Changing a nanobody against a DUF4019 domain-containing protein

The target was a DUF4019 domain-containing protein, or possibly one domain of it. Its site combined a largely helical surface with a strand and the short loop and helix that follow it. All structures and binding effects described here are computed predictions, not experimental findings.

Target sequence: MALLAAACGVKENMELAGQEVESFHSQYDKQDYPAIWRTTSREFRKVTTEKDFERLLVAIRTKLGAVKSSEQSGWQANTNNGVSTVVINTKTSFEKGDGIETFTFVKEGEGLKLLGYNINSDALIYN

Starting nanobody (VHH): QVQLVETGGGLVQAGGSLRLSCATSGFSGVPLNMGWYRQAPGKERELVASIDILGIKKYADSVKGRFTISRDNAKNTISLEMNSLKPDDTAVYYCNIAKGMGPGSDNWGQGTQVTVSS

Predicted structure:
């Protein structure tokens, strides 16, 4: 069954992505943005500086506070031209409101690096 | 479908002023960052000014003291007041908004031409 063989690689990447999301939230809660920056991919760094990245995380942290809970609400895994990516969506409860986060990871060697981060929360306006 | 429309461009004498505005439609959610970029012929697009959700502003060194960015969060609009314009400011100016970070996080307008004559 070809689907079972393909699922082994996807399962490993999904487990790694879940670990990276948990690490992201842990470092975010500690406000250790340099630690998060060290997990970013080469392609991420082409379009974002460390200073701009950390500034925007500070802004999110100020508006929403720490993470109270988070659940994976969806995922995608793709391989295009030998480049593997994993997208994780989460429903995340923060101290000051709720949001939907989207994490995009790219495989670099045996690990996953952050390629994109998006957050949708109305609390970013009202707080 | 996100649409950003720039207005306020035009032809102006060196030393003159212009005010650019960016109107958004079809945008859902809250932008983390909004800004103005410019692109002169044969050059890459460069940041001119940006403002984040906390109201913290950034400016390119070449425009500091001359340009002012402002944001209206209720309307999700941004403006760029451009004073003491120089011929080197000639470019197409683009509005940008982003809900995230990384490749593909940006939404761009069509651009408005600013031409500064000597």
């Amino acid at each position: 069954m070809a689907l079972l063989a393909a699922a082994c690689g996807v399962k490993e990447n999904m487990e790694l992505a879940g670990q990276e999301v948990e690490s992201f939230h842990s470092q975010y809660d500690k406000q250790d943005y340099p630690a998060i920056w060290r997990t970013t991919s080469r392609e991420f760094r082409k379009v974002t500086t460390e200073k701009d990245f950390e500034r925007l995380l500070v802004a999110i942290r100020t508006k929403l506070g720490a993470v109270k809970s988070s659940e994976q609400s969806g995922w995608q895994a793709n391989t295009n031209n030998g480049v593997s990516t994993v997208v994780i969506n989460t429903k995340t409860s923060f101290e000051k409101g709720d949001g939907i986060e989207t994490f995009t990871f790219v495989k670099e060697g045996e690990g996953l690096k952050l390629l994109g981060y998006n957050i949708n929360s109305d609390a970013l306006i009202y707080n | 479908q996100v649409q950003l429309v720039e207005t306020g461009g035009g032809l102006v004498q060196a030393g003159g002023s212009l005010r650019l505005s960016c109107a958004t439609s079809g945008f859902s959610g809250v932008p983390l960052n909004m800004g103005w970029y410019r692109q002169a012929p044969g050059k890459e697009r460069e940041l001119v000014a940006s403002i984040d959700i906390l109201g913290i502003k950034k400016y390119a060194d070449s425009v500091k003291g001359r340009f002012t960015i402002s944001r209206d969060n209720a309307k999700n609009t941004i403006s760029l007041e451009m004073n003491s314009l120089k011929p080197d400011d000639t470019a197409v100016y683009y509005c940008n908004i982003a809900k995230g970070m990384g490749p593909g996080s940006d939404n761009w307008g069509q651009g408005t031409q600013v031409t500064v004559s000597s």

Numbering is sequential along each chain and follows no antibody scheme. All changes were in the nanobody. Each design was built on and compared with the reference, meaning the best design up to that point.

1. V30T + M101I was predicted to improve affinity for the target. In CDR1, V30 had only packed against target L124 and I125. Threonine, similar in shape but carrying a hydroxyl, kept that packing and added hydrogen bonds to target N120 and the backbone of S121. In CDR3, I101 kept methionine's backbone hydrogen bond to target Y117 and its packing on F44, F53 and L56, while exchanging L57 for T48. The new polar contacts were a plausible source of the gain, though this design could not separate the changes. Both entered the reference.

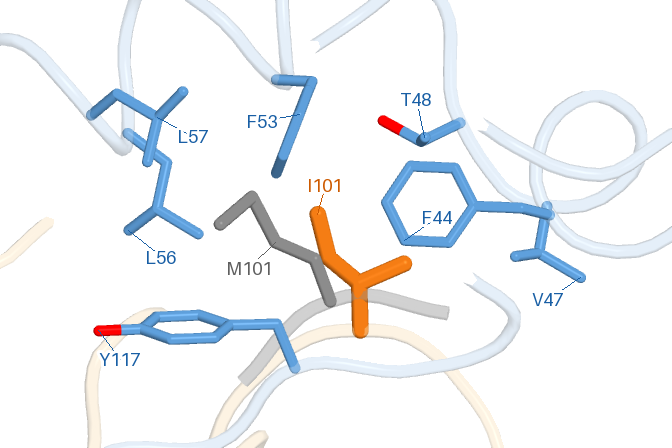
Close-up of M101I near target F44, F53, L56 and Y117, with the old side chain gray, the new one orange and target residues blue. Each close-up shows one of several predicted models, with close polar atoms joined by dashes; the discussion ignores those that don't recur across predictions.

2. For G29S, the predicted verdict was destabilizing for binding. The CDR1 glycine had only grazed target N120, whereas serine formed a hydrogen bond to it. Next door, however, nanobody T30 lost its hydrogen bonds to target N120 and S121 and its packing on L124. In this setting, the new bond seemed to cost more than it supplied, and the change was dropped.

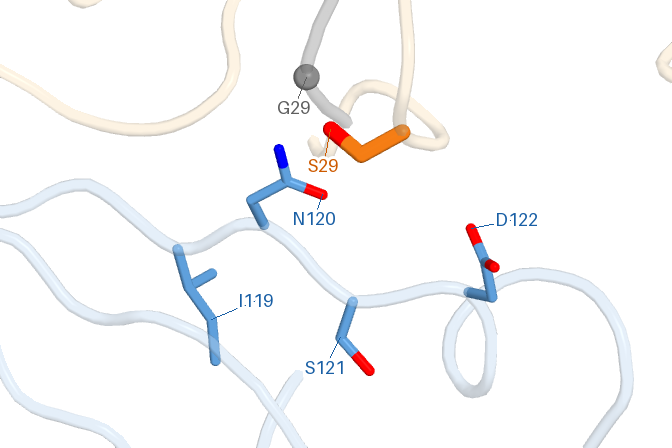
G29S beside target I119, N120, S121 and D122.

3. Binding after L54V was predicted to be worse than that of the reference. In CDR2, leucine had lain across target A59, T62 and K63, and the shorter valine no longer reached T62. Nanobody I53 also lost target A59, and T30 lost target I125. Leucine's reach probably helped seat the loop on this helix, and it was retained.

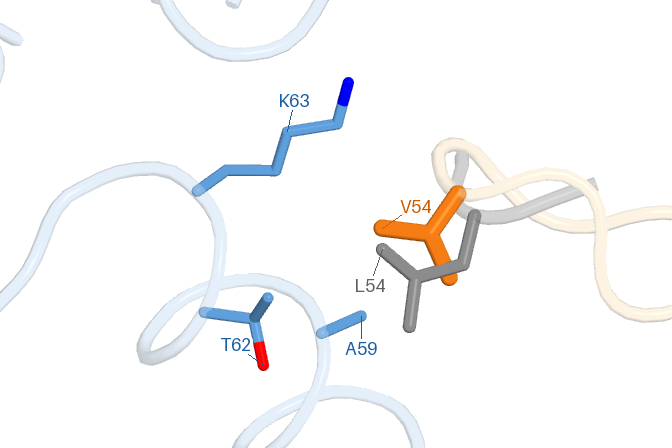
L54V against target A59, T62 and K63.

4. T30I + L54Q + P103I was predicted to weaken affinity greatly. I30 still packed on target L124 and I125 but had no hydroxyl to bond with N120 or S121. The polar Q54 kept only target A59 of leucine's partners. In CDR3, I103 preserved proline's contact with target L115, added a backbone hydrogen bond there and reached T104. Losses in CDR1 and CDR2 may have outweighed these additions, and none of the changes was kept.

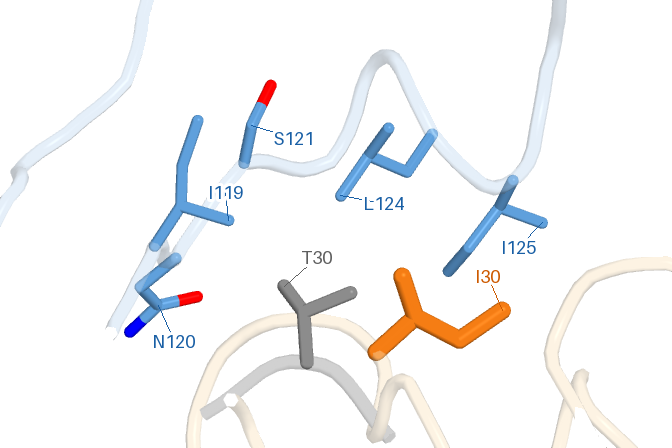
T30I among target N120, S121, L124 and I125.

5. The computed verdict on L32V + G102L + P103A was strongly destabilizing. In the reference, CDR1's L32 had packed on target L56 and I119, G102 had skimmed target V47, L115 and G116, and P103 had rested on target L115. The model could not place the new design reliably, so there were no contacts to interpret. Replacing a flexible glycine and a rigid proline together might have reshaped CDR3. The reference stood.

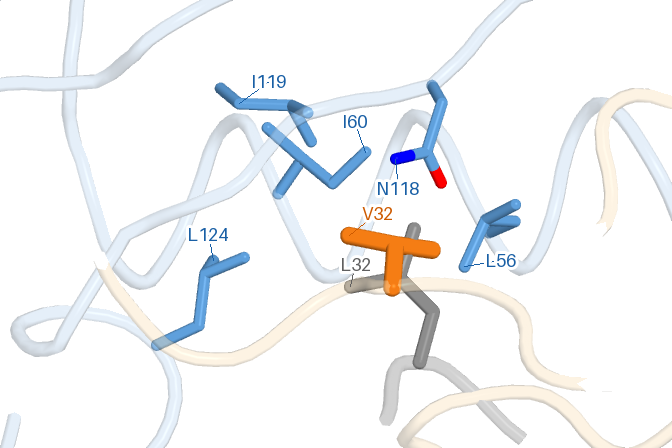
L32V with target L56, I60 and I119.

6. With K99I, predicted binding was better than that of the reference. The CDR3 lysine had brushed target Y117, N118 and I119, and isoleucine merely brushed N118, so direct contacts did not explain the gain. Elsewhere, nanobody T30 gained a backbone hydrogen bond with target I119, and nanobody L32 and I53 settled on target I60. L32 left target L56 and I119, and nanobody K58 lost its salt bridge to target D52. Isoleucine may have helped indirectly by adjusting how the loops sat. This design became the reference.

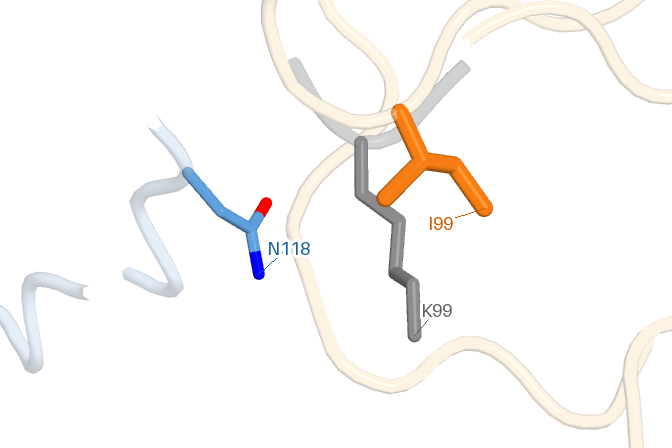
K99I next to target N118.

7. T30L was predicted to lower affinity sharply. Threonine had hydrogen-bonded to target I119, N120 and S121 while packing on L124 and I125. Leucine retained only I125, and CDR2 lost contact with target I60 and T62. This pointed to a position suited to a compact polar side chain more than to added hydrophobic bulk. T30 stayed.

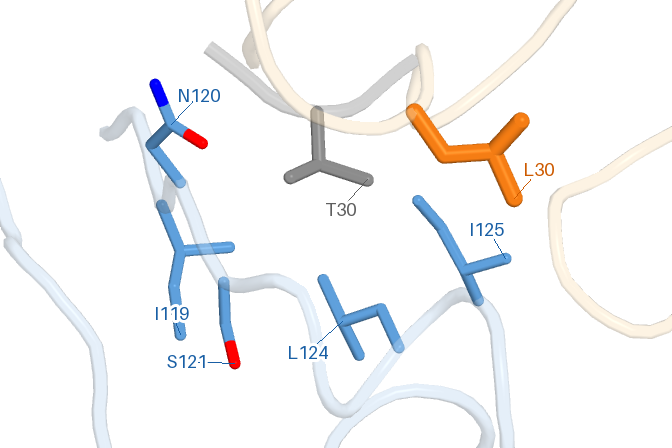
T30L near target I119, N120, S121, L124 and I125.

8. Restoring the starting residue with I101M was judged neutral for predicted binding. Methionine kept the backbone hydrogen bond to target Y117 and the packing on F44, F53 and L56, and it added packing on L57 and Y117. This hydrophobic patch apparently accepted either side chain, which suggested that V30T had supplied most of the gain in design 1. The reference kept I101.

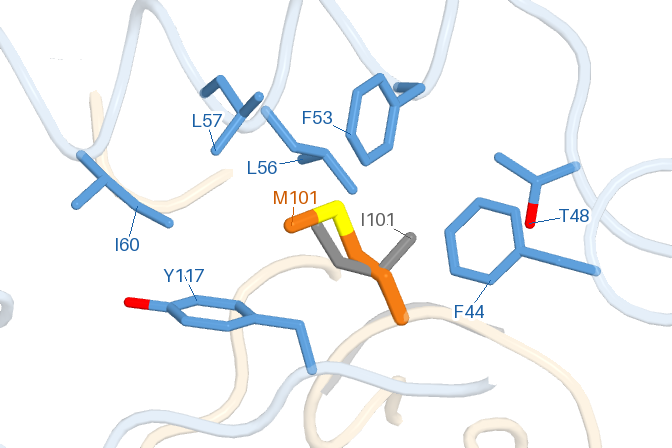
I101M among target F44, F53, L56, L57 and Y117.

9. Modelled binding after T30I was far worse than that of the reference. Isoleucine, beta-branched like threonine, preserved the packing on target L124 and I125, yet the hydrogen bonds to I119, N120 and S121 disappeared. Nanobody L32 and I53 also left target I60. Branching and packing were evidently not enough, which implicated threonine's hydroxyl and small size. The change was discarded, and its effect alone suggested that it had contributed to the loss in design 4.

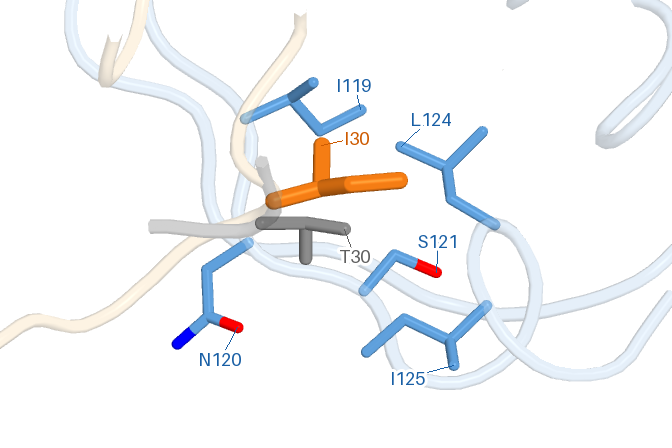
T30I beside target I119, N120, S121, L124 and I125.

10. L32I + L54I + G100A was predicted to reduce affinity severely. Where leucine had touched only target I60, I32 also reached L56, N118, I119 and L124 and made a backbone hydrogen bond with I119. A100 packed on target F44, whereas glycine had lightly touched Y117 and N118. I54 kept target A59 but exchanged T62 and K63 for R55. The whole nanobody shifted, and its T30 lost the hydrogen bonds to target I119, N120 and S121. The added packing apparently could not compensate, and the changes were dropped.

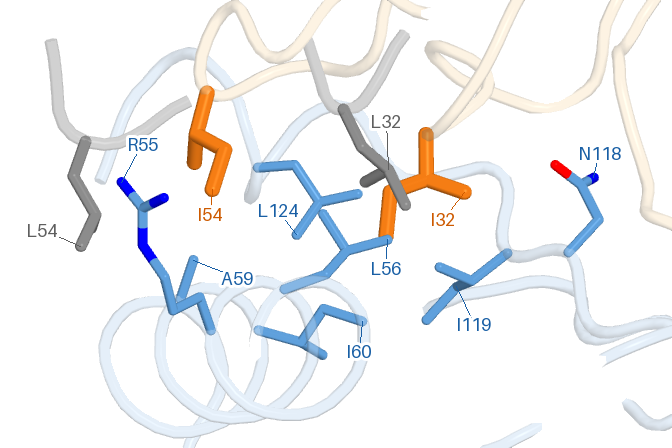
L32I and L54I with target R55, L56, A59, I60 and I119.

11. The predicted verdict on G29S + N33R, both in CDR1, was roughly neutral. Glycine had only skirted the target strand, whereas S29 packed on target N118, and the backbone of nanobody S28 bonded to target N120. Unlike in design 2, T30 kept its contacts. N33 had had no lasting partner, and R33 only grazed target L56, leaving its charge unpaired across the interface. The reference was unchanged.

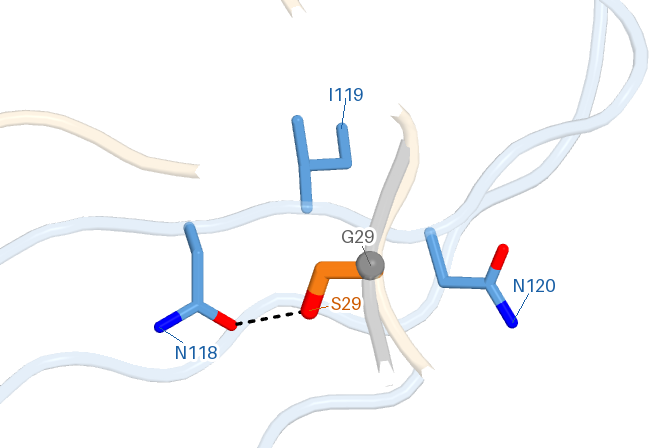
G29S along target N118, I119 and N120.

12. After G29N + G100R, binding was expected to be much worse than that of the reference. Both glycines had sat lightly against the target strand, G29 at N118 to N120 and G100 at Y117 and N118. No dependable binding arrangement emerged for the new design. Crowding or lost backbone flexibility was possible, but neither change could be singled out, and neither was adopted.

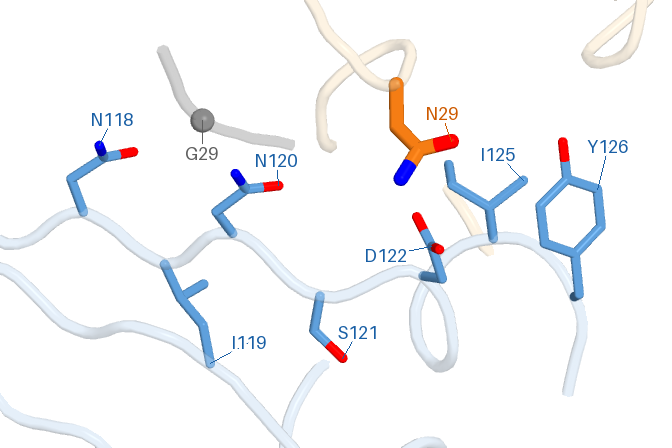
G29N laid onto the earlier design's pose, near target N118, I119 and N120.

13. G29S + N33R + A98R was predicted to strengthen affinity. S29 again packed on target N118. In CDR3, A98 had made no sustained contact, but R98 formed a salt bridge with target D52 and packed on L56, suiting arginine's charged tip and long aliphatic stem. R33 now paired with target D52 too, and the backbone of nanobody I53 bonded to target K63. Only A98R distinguished this design from design 11, so it accounted for the gain in this setting, though it may have needed its companions. All three changes entered the reference.

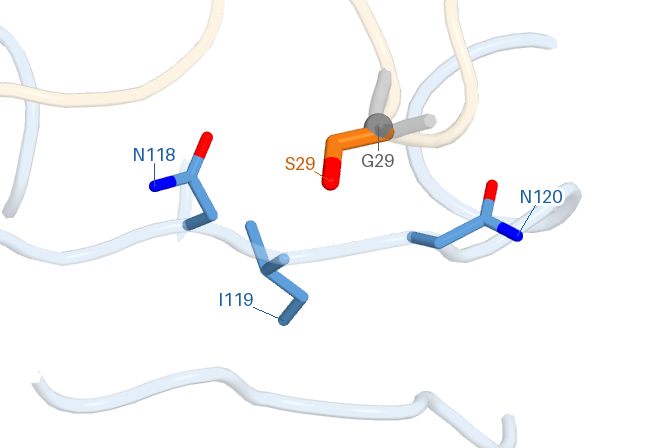
G29S next to target N118, I119 and N120.

14. S28H + T30V + G102T was computed to be heavily destabilizing for binding. In the reference, S28 had bonded through its backbone to target N120, T30 had held target I119 to S121, and G102 had lain close to target F44, V47, T48 and L115. The new design's placement was too uncertain to yield contacts. Removing the T30 hydroxyl was a likely contributor, given designs 7 and 9, and the reference stood.

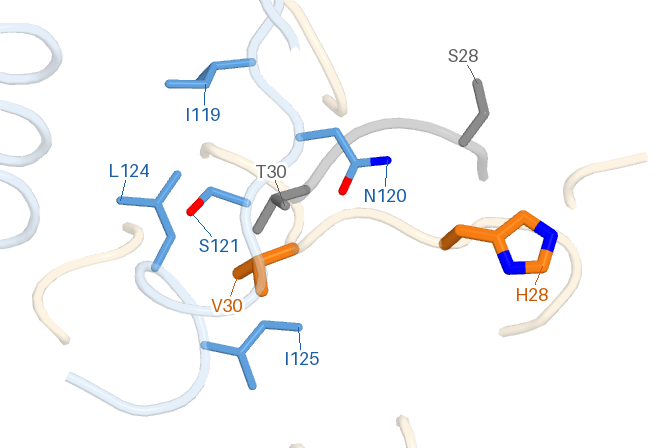
T30V and S28H near target N120, S121, L124 and I125.

15. Predicted binding after S29A + I53L + G102R fell far below that of the reference. A29 packed on target N118 as serine had. In CDR2, L53 kept target A59 and gained L56, but gave up I60, L124 and the backbone hydrogen bond to K63. R102, like glycine, made only glancing contacts around target V47 and L115. Nanobody R33 lost its salt bridge to target D52, and T30 its bond to target N120. The damage seemed spread across the interface, and nothing was carried forward.

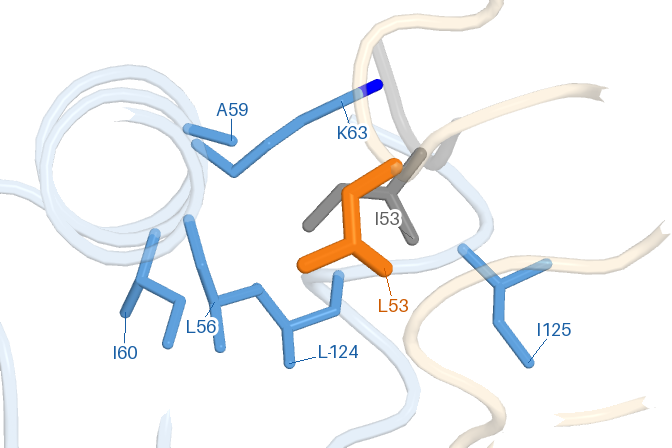
I53L with target L56, A59, I60, K63 and L124.

16. L32W was predicted to weaken affinity. Leucine had packed on target I60, whereas tryptophan lay against R55 and L56. Nanobody I53 also lost target I60, and P103 lost target F44, although S29 gained a hydrogen bond to target N118. The large ring probably fitted poorly where leucine had sat, so L32 was retained.

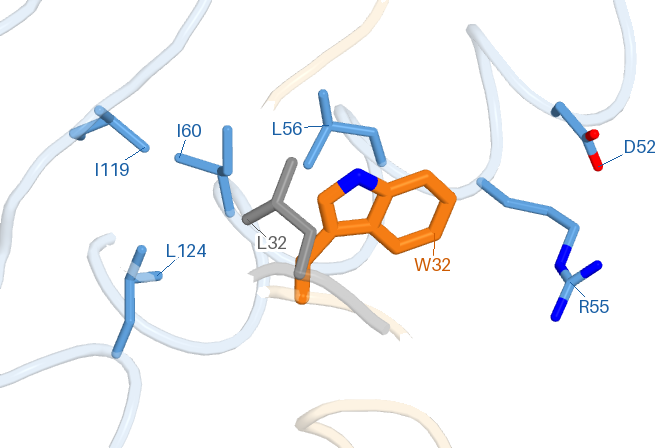
L32W among target R55, L56 and I60.

17. For S29H + T30Q + P103Y, the modelled verdict was strongly destabilizing. H29 packed on target N120 instead of N118. Q30 kept target L124 and I125 but reproduced none of threonine's hydrogen bonds, suggesting that a polar group also had to sit at the proper distance. Y103 packed on target L115 and bonded to its backbone, but lost proline's contacts with F44 and V47. The changes could not be weighed separately, and all were dropped.

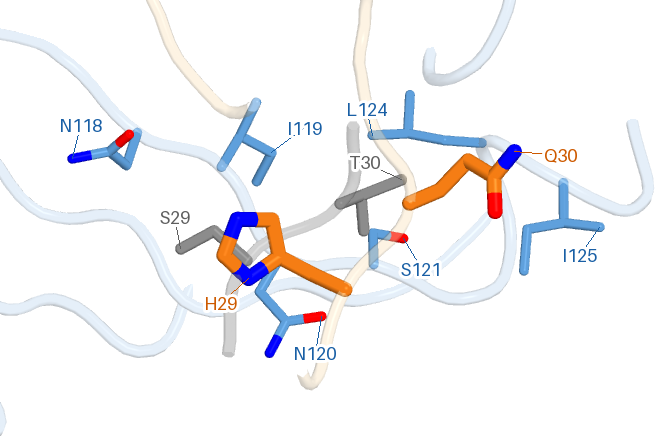
T30Q and S29H beside target N118, N120, S121, L124 and I125.

18. With S29N, predicted binding was on par with that of the reference. Asparagine kept serine's packing on target N118 and extended it to I119, while nanobody T30 lost its hydrogen bond to target N120. These effects may have offset each other, and that particular bond appeared dispensable when T30's other contacts survived. S29 stayed.

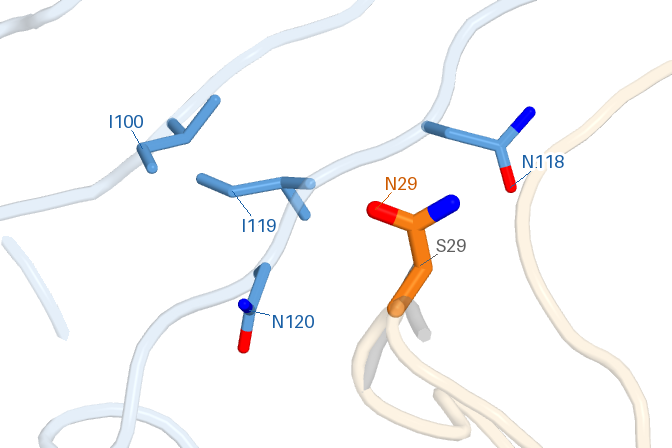
S29N near target N118, I119 and N120.

The best design overall was design 13, which carried G29S + V30T + N33R + A98R + K99I + M101I. It was predicted to bind far better than the starting nanobody, and its interface was modelled with confidence.

Final sequence: QVQLVETGGGLVQAGGSLRLSCATSGFSSTPLRMGWYRQAPGKERELVASIDILGIKKYADSVKGRFTISRDNAKNTISLEMNSLKPDDTAVYYCNIRIGIGPGSDNWGQGTQVTVSS

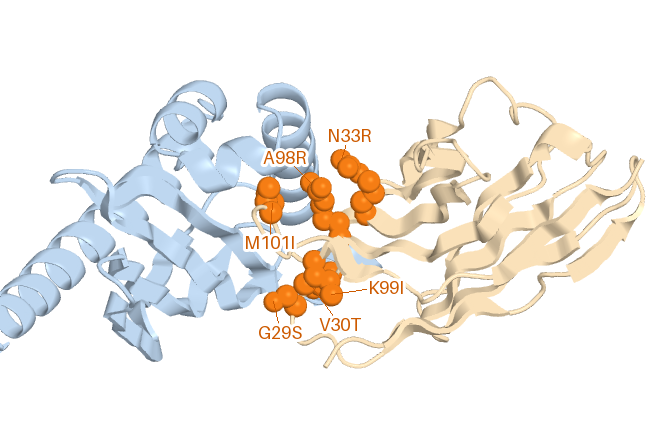
The whole final complex, with the target pale blue, the nanobody pale orange and side chains that differ from the start as orange spheres.

Against this target, the predictions favored a small polar side chain at nanobody position 30, where threonine hydrogen-bonded along target I119 to S121 while packing on L124 and I125. They also favored arginine at 98, accompanied by R33, to meet the negative charge of target D52. Aliphatic side chains covered the helices: L32 and I53 at target I60, L54 across target A59, T62 and K63, and isoleucine or methionine at 101 against target F44, F53 and L56, with its backbone bonded to Y117. Isoleucine was preferred to lysine at 99, apparently for indirect reasons, while position 29 accepted serine or asparagine once the arginines were present.

The predictions argued against larger hydrophobic residues at nanobody position 30, tryptophan at 32 and a shorter side chain at 54. Every design that replaced nanobody G100, G102 or P103 also fared much worse, although those changes always came with others. Added contacts were a poor guide when they displaced existing ones, especially the hydrogen bonds around nanobody T30.